The target was a bacterial regulatory protein of the ArsR family. Its binding site was largely helical and brought together two stretches of the chain, one near the amino terminus and one much further along.

Target sequence: MKLANIIDFQKALGDETRIRILMVIYQHQLCLCHLAHIFKLANSTLSKHLDILRRNGFIHKRKQGRFHYFYFNSAYQQQLNWLFDILADDEIIQSDQKLVKQLIAQELEHLPEIHAKENIL

Starting minibinder, 69 residues: SVSPLMQVVLRYPLIAMEIPNKKERKKVVKEGEEAIRKTAKEKGESPAAEEKALRQLRRAARRIARQFQ

Co-folded model of the target and the binder:
Amino acid sequence: MKLANIIDFQKALGDETRIRILMVIYQHQLCLCHLAHIFKLANSTLSKHLDILRRNGFIHKRKQGRFHYFYFNSAYQQQLNWLFDILADDEIIQSDQKLVKQLIAQELEHLPEIHAKENIL
Amino acid sequence: SVSPLMQVVLRYPLIAMEIPNKKERKKVVKEGEEAIRKTAKEKGESPAAEEKALRQLRRAARRIARQFQ
Repeated sequence: MKLANIIDFQKALGDETRIRILMVIYQHQLCLCHLAHIFKLANSTLSKHLDILRRNGFIHKRKQGRFHYFYFNSAYQQQLNWLFDILADDEIIQSDQKLVKQLIAQELEHLPEIHAKENIL
Repeated sequence: SVSPLMQVVLRYPLIAMEIPNKKERKKVVKEGEEAIRKTAKEKGESPAAEEKALRQLRRAARRIARQFQ
């Protein structure tokens, strides 16, 4: 990662909501609708946060079935483990994780085969 | 926006993770500790908030050092 990328990374991580979105996507692959529900954001606002994360290489987008999912860029996994480690104990981050797990559990009740595959990814 | 202490806690590990040389990397981490102490004093942060930020920086530094082994 070059110096210019370091400044861009600091700016990308300079928003509390954007950090929370990154932490959720780090552990789970989620569609725009799930993220909008979790964070109570309009799709246009959420898309702006996601674009910033995508342009800086933190996350990617893929199509699976009819849905577009956002997922963490595994190429940065080892380099950014320190970031996820220091944020893991944050109360807001932990609260977000509980909400995500509840949402996934509700969907697994209806479509368990599909979500089990996605959670492995 | 993130707090001034969290900004410092994030900045220095981002620099350090690009530095393979152990001596140079330790210098960056030390500079980060000094910046945390200065920021905590300037912003009137509690001793607990300062200690938490120092622990976070040191934990990040240990994780980063392992990446170069």

The structures and binding effects described here were computed rather than measured and, however plausible, remain predictions.

At the start, helices 1 and 3 of the binder surrounded the target's W82 with L10, P13, L14, M17, A60, R63 and I64. Nearby, the binder's R59 and R63 formed salt bridges with target D85. Each trial mutated the best binder so far, called the reference, and was compared with it.

## Trial 1: Position 13

P to G at position 13 raised predicted binding above that of the start. The binder's proline had rested against target W82, whereas glycine hardly reached it, and binder M17 traded target M1 for Q79. Removing a proline may have relieved strain in helix 1. This variant became the reference.

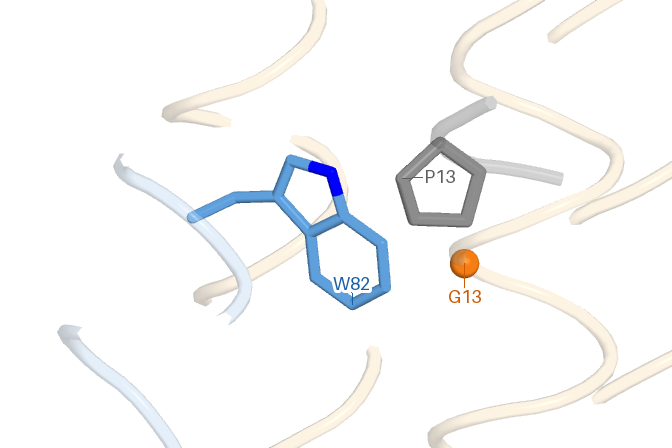
P to G at binder position 13, with the old side chain in gray, the new residue in orange and target W82 in blue. Only one of the repeated predictions is pictured each time, with dashes for its possible hydrogen bonds; some don't hold up in repeat predictions, and the text doesn't count them.

## Trial 2: Positions 1 and 60

Carrying S to Q at position 1 and A to L at position 60, the binder was predicted to attach far less firmly, and it could not be placed reliably on the target. Binder S1 had been peripheral, but A60 had sat against target W82, so crowding by leucine was the likelier cause. Neither mutation was kept.

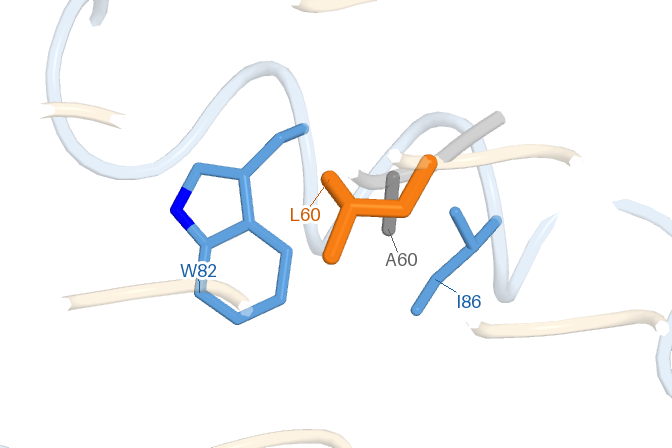
A to L at binder position 60, beside target W82 and I86.

## Trial 3: Position 10

With L to V at position 10, the binder was expected to bind much as before. In helix 1, leucine had touched target L87; valine met target I19 and L83 instead, while binder V9 reached target I86. One set of hydrophobic contacts apparently replaced another, and the reference stood.

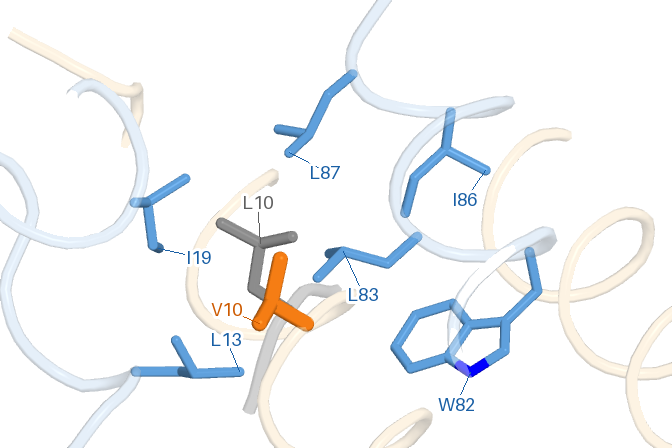
L to V at binder position 10, among target I19, L83, I86 and L87.

## Trial 4: Positions 1 and 18

Where S to Y at position 1 and E to F at position 18 were made, computed affinity slipped. Binder Y1 only grazed target E16, while position 18 exchanged target F9 for M1 and I6. These contacts did not explain the decline, and both mutations were dropped.

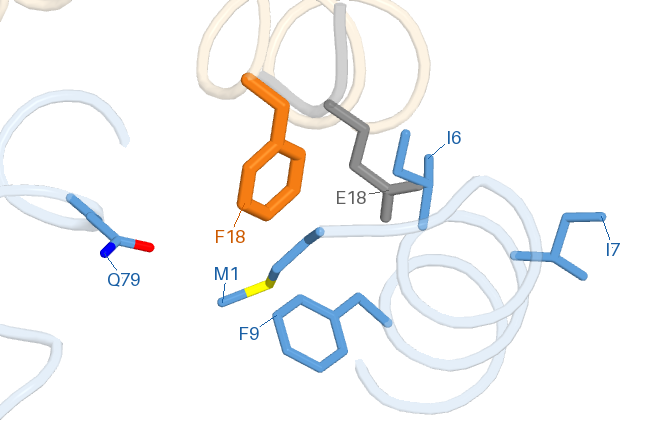
E to F at binder position 18, near target M1, I6 and F9.

## Trial 5: Position 13

When mutated from G to F at position 13, the binder was predicted to bind far less strongly. Glycine had lain at the edge of target W82, and with phenylalanine no dependable complex emerged. The rigid ring probably could not fit beside the tryptophan. Glycine stayed.

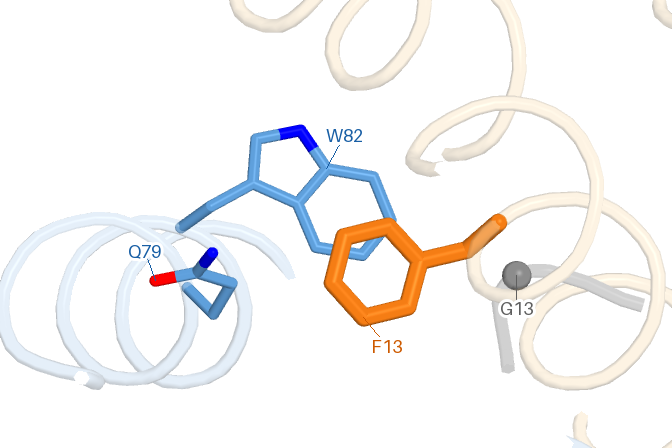
G to F at binder position 13, beside target Q79 and W82.

## Trial 6: Positions 14 and 64

L to I at position 14 and I to Y at position 64 sent modelled binding far below the reference. Binder position 14 kept target W82 but traded Q10 and L13 for F9. In helix 3, the tyrosine lost isoleucine's contact with W82, and binder Q67 lost its hydrogen bonds to the target backbone. Reshaping the pocket around the tryptophan seemed costly, and the pair was discarded.

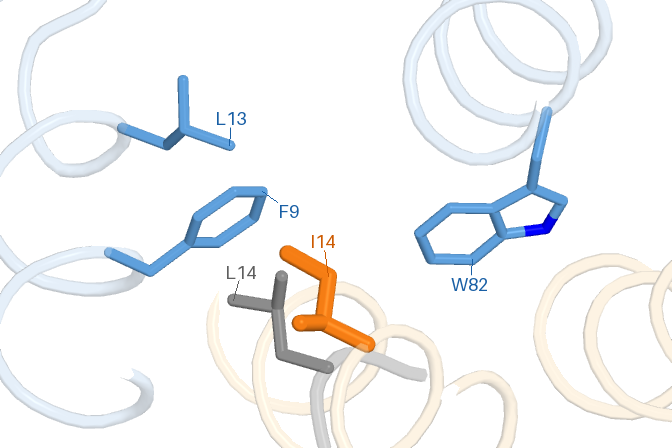
L to I at binder position 14, near target F9, L13 and W82, with the old binder laid onto the new pose.

## Trial 7: Positions 13, 18 and 63

Carrying G to D at position 13, E to M at position 18 and R to M at position 63, the binder was expected to attach much less firmly. Its position on the target became uncertain. Aspartate may have put a poorly solvated charge beside target W82, and methionine could not reproduce binder R63's salt bridge to target D85. The reference was unchanged.

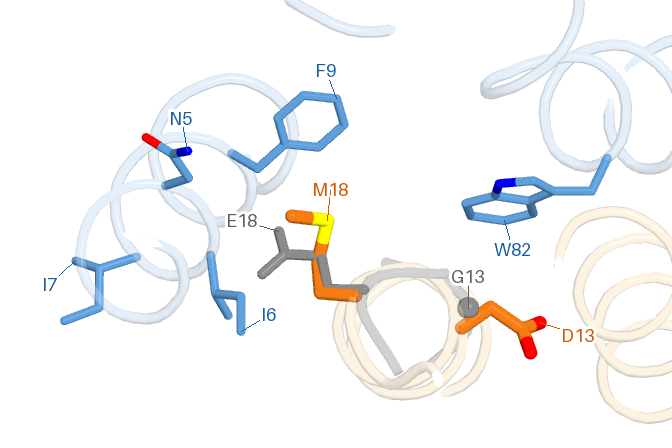
E to M at binder position 18 and G to D at position 13, near target I6, F9 and W82.

## Trial 8: Positions 2 and 10

With V to Y at position 2 and L to F at position 10, the binder was predicted to bind about as well as before. The tyrosine, in a loop, added a hydrogen bond to target D90, and the phenylalanine extended from target L87 to I19, L83 and I86. However, binder Q67 lost its hydrogen bonds to the target backbone, perhaps offsetting these gains. Neither mutation was retained.

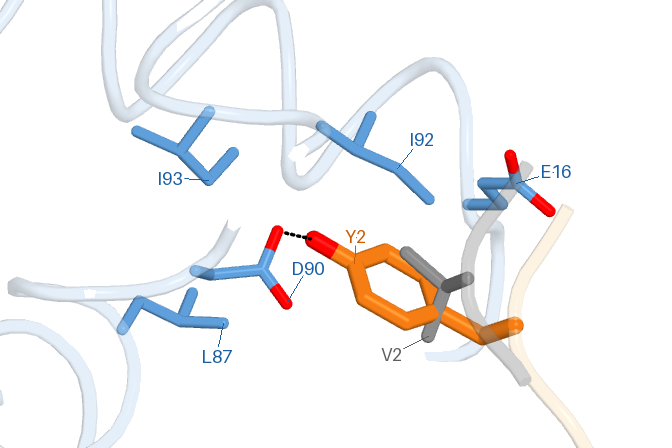
V to Y at binder position 2, among target E16, L87, D90 and I92.

## Trial 9: Positions 1 and 6

Where S to T at position 1 and M to I at position 6 were introduced, predicted affinity fell. Binder T1 settled against target E16, while position 6 moved from target L87 to D90. An acidic partner plausibly suited a hydrophobic side chain less well than leucine had, though the mutations were not tested separately. The reference stood.

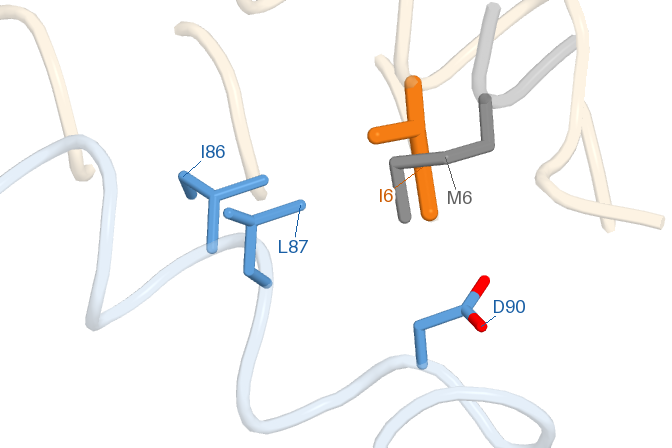
M to I at binder position 6, near target I86, L87 and D90.

## Trial 10: Positions 10, 59 and 63

When given L to K at position 10 and R to K at positions 59 and 63, the binder was computed to bind far less strongly. No trustworthy arrangement was found. Binder K10 would have faced the hydrophobic patch around target L87, and the other lysines, though still positive, may have matched target D85 less well than the arginines had. All were dropped.

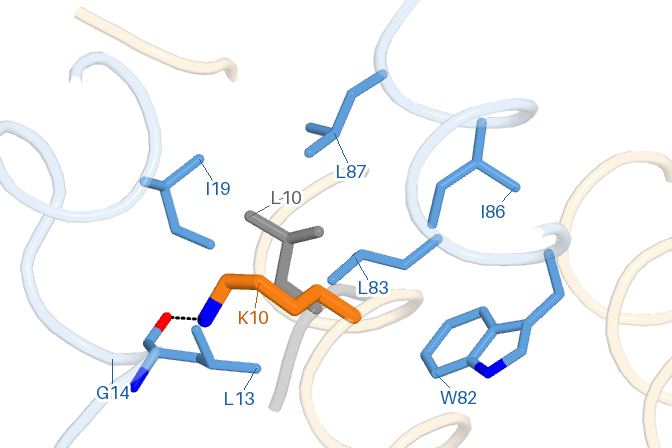
L to K at binder position 10, among target L13, I19, L83 and L87.

## Trial 11: Positions 17 and 60

M to Q at position 17 and A to L at position 60 lowered predicted binding sharply and left the binding geometry unresolved. Binder M17 had contacted target F9, Q79, L80 and W82, a mostly nonpolar setting that might disfavor an amide. Leucine at position 60 may again have crowded W82. The reference was retained.

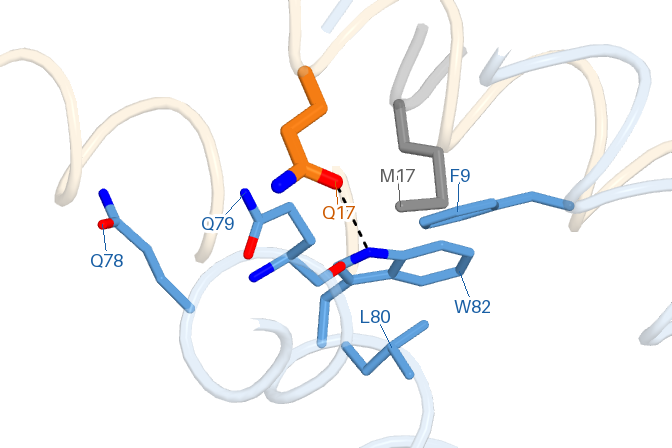
M to Q at binder position 17, among target F9, Q79, L80 and W82.

## Trial 12: Positions 11 and 59

Carrying R to V at both positions 11 and 59, the binder was predicted to attach more firmly. Binder V11 lay against target Q10, which arginine had only brushed. Binder V59 gave up the salt bridge and hydrogen bond to target D85 and met I86 instead. Compact nonpolar packing may have outweighed that loss, but neither mutation could be credited alone. Both entered the reference.

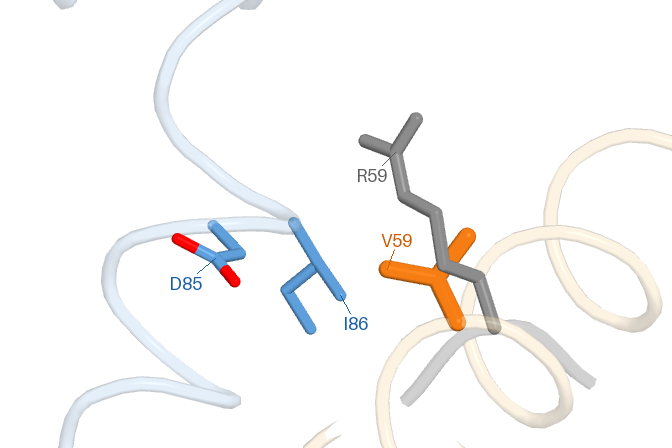
R to V at binder position 59, beside target D85 and I86.

## Trial 13: Positions 2, 10 and 63

With V to Y at position 2, L to S at position 10 and R to N at position 63, the binder was expected to bind far less avidly. Binder position 2 exchanged a hydrogen bond to target G14 for one to L13. Serine lost leucine's packing against target L13, and asparagine kept target W82 but lacked the salt bridge to D85. These losses probably compounded, and the variant was set aside.

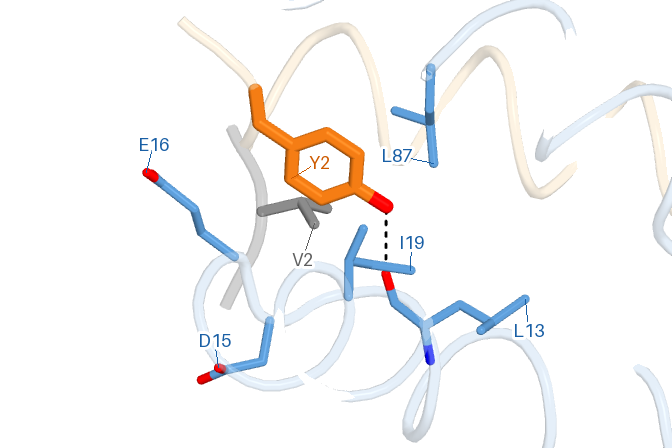
V to Y at binder position 2, near target L13, E16 and I19, with the old binder laid onto the new pose.

## Trial 14: Positions 7, 13 and 63

Where Q to R at position 7, G to M at position 13 and R to T at position 63 were made, modelled affinity was roughly preserved. Binder R7 gained hydrogen bonds to target Q10 and G14, and binder T63 replaced the salt bridge to target D85 with a hydrogen bond. Binder M13 lay against target W82, suggesting that a flexible side chain could fit where phenylalanine had not. The reference did not change.

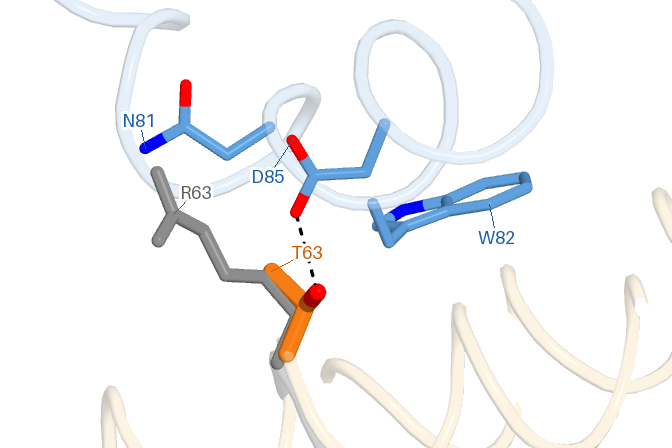
R to T at binder position 63, beside target N81, W82 and D85.

## Trial 15: Position 60

When mutated from A to S at position 60, the binder was predicted to bind less strongly. Both side chains touched target W82, although binder R63 lost contact with target N81. A hydroxyl was presumably harder to bury against the ring than a methyl group. Alanine stayed.

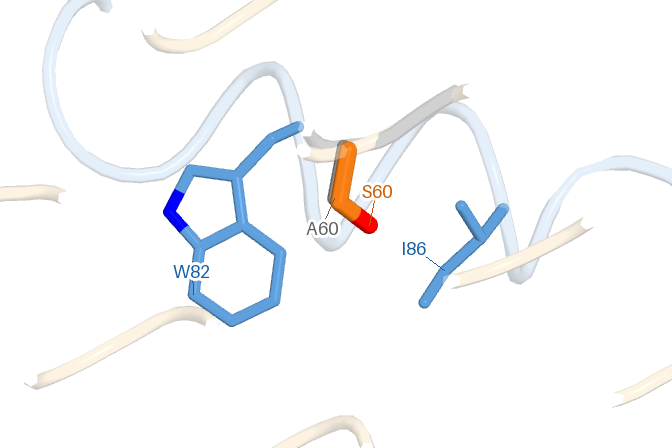
A to S at binder position 60, beside target W82 and I86.

## Trial 16: Positions 17, 59 and 63

M to V at position 17, V to R at position 59 and R to T at position 63 together raised computed binding. Binder V17 kept target W82 and exchanged F9 and L80 for Q79. The restored binder R59 formed salt bridges with target D85 and D89 while still touching I86. Binder T63 hydrogen-bonded to target D85, and binder Q67 to target N81. Arginine and threonine may have shared the acidic edge well, though no single contribution was isolated. This variant became the reference.

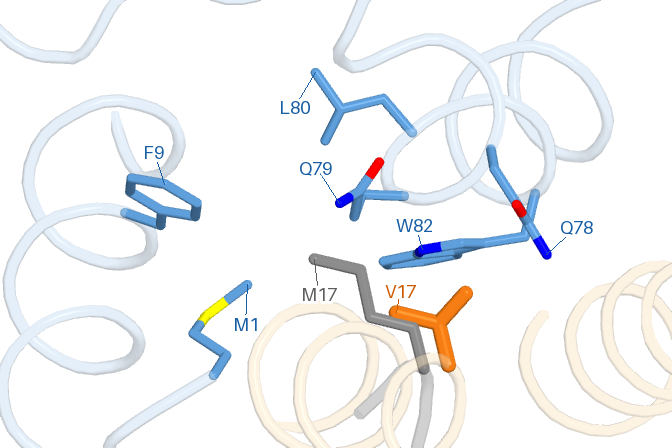
M to V at binder position 17, among target F9, Q79, L80 and W82.

## Trial 17: Positions 10, 60 and 68

Carrying L to V at position 10, A to Y at position 60 and F to R at position 68, the binder was expected to attach far less firmly, and its placement was unreliable. Valine had earlier been tolerated at position 10, and binder F68 had scarcely reached target Q78, so suspicion fell on the bulky tyrosine facing target W82. None was kept.

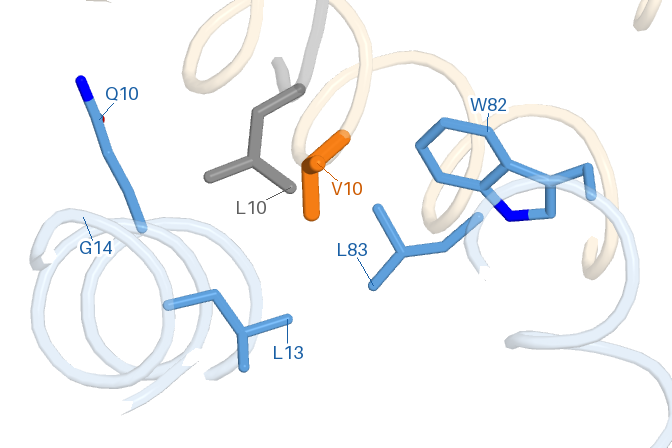
L to V at binder position 10, among target Q10, L13, W82 and L83.

## Trial 18: Positions 10, 18 and 59

With L to Q at position 10, E to M at position 18 and R to Y at position 59, the binder was predicted to bind much less avidly. No convincing complex was obtained. Glutamine would have brought polarity to target L13, W82 and L83, and tyrosine could not form salt bridges with target D85 and D89. The effect of replacing binder E18, beside target M1, was unclear. The reference stood.

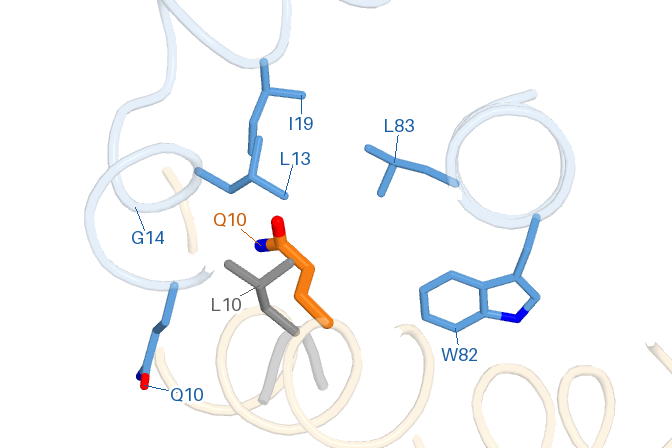
L to Q at binder position 10, among target Q10, L13, W82 and L83.

## Trial 19: Positions 6 and 9

Where M to F at position 6 and V to I at position 9 were made, predicted affinity held about level. Binder F6 nestled against target I19, L83, I86 and L87, a patch that methionine had only skimmed, while position 9 remained marginal to target W82 and I86. The added packing brought no evident benefit, and neither mutation was adopted.

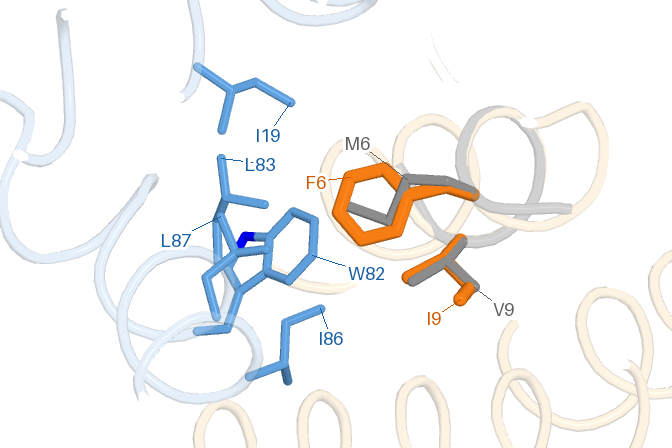
M to F at binder position 6 and V to I at position 9, near target I19, W82, L83, I86 and L87.

## What the predictions favored

The best design in the series was that of trial 16, with predicted binding far above the start. It carried R to V at position 11, P to G at position 13, M to V at position 17 and R to T at position 63; position 59 had returned to arginine.

Final sequence: SVSPLMQVVLVYGLIAVEIPNKKERKKVVKEGEEAIRKTAKEKGESPAAEEKALRQLRRAARTIARQFQ

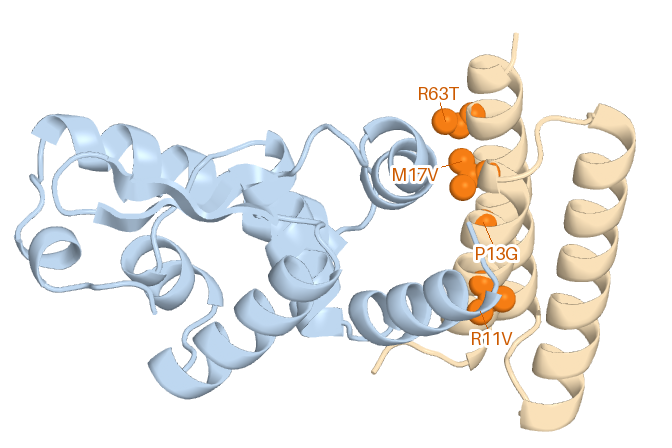
The final complex, with the target in pale blue, the binder in pale orange and the side chains that differ from the start as orange spheres.

The predictions favored a close, largely nonpolar enclosure of target W82, built from binder L10, L14 and V17 in helix 1 and A60, T63 and I64 in helix 3. Position 60 did best when small and nonpolar: serine was worse, and every variant with a large residue there was far worse, although each carried other mutations. Position 10 accepted leucine, valine or phenylalanine, whereas polar replacements appeared only in much poorer variants. At position 13, glycine surpassed proline, and methionine was tolerated in combination.

Around this core, the favored binder met target D85 and D89 with arginine at position 59, supported by a hydrogen bond from T63 to D85. It also placed a compact valine at position 11 against target Q10, and made hydrogen bonds from V2, Q7 and Q67 at the margins. Extra aromatic contacts from positions 2 and 6 brought no predicted gain. The changes to avoid were bulk or polarity at position 60, polarity at position 10, an aromatic ring or possibly a charge at position 13, and the joint reshaping of L14 and I64.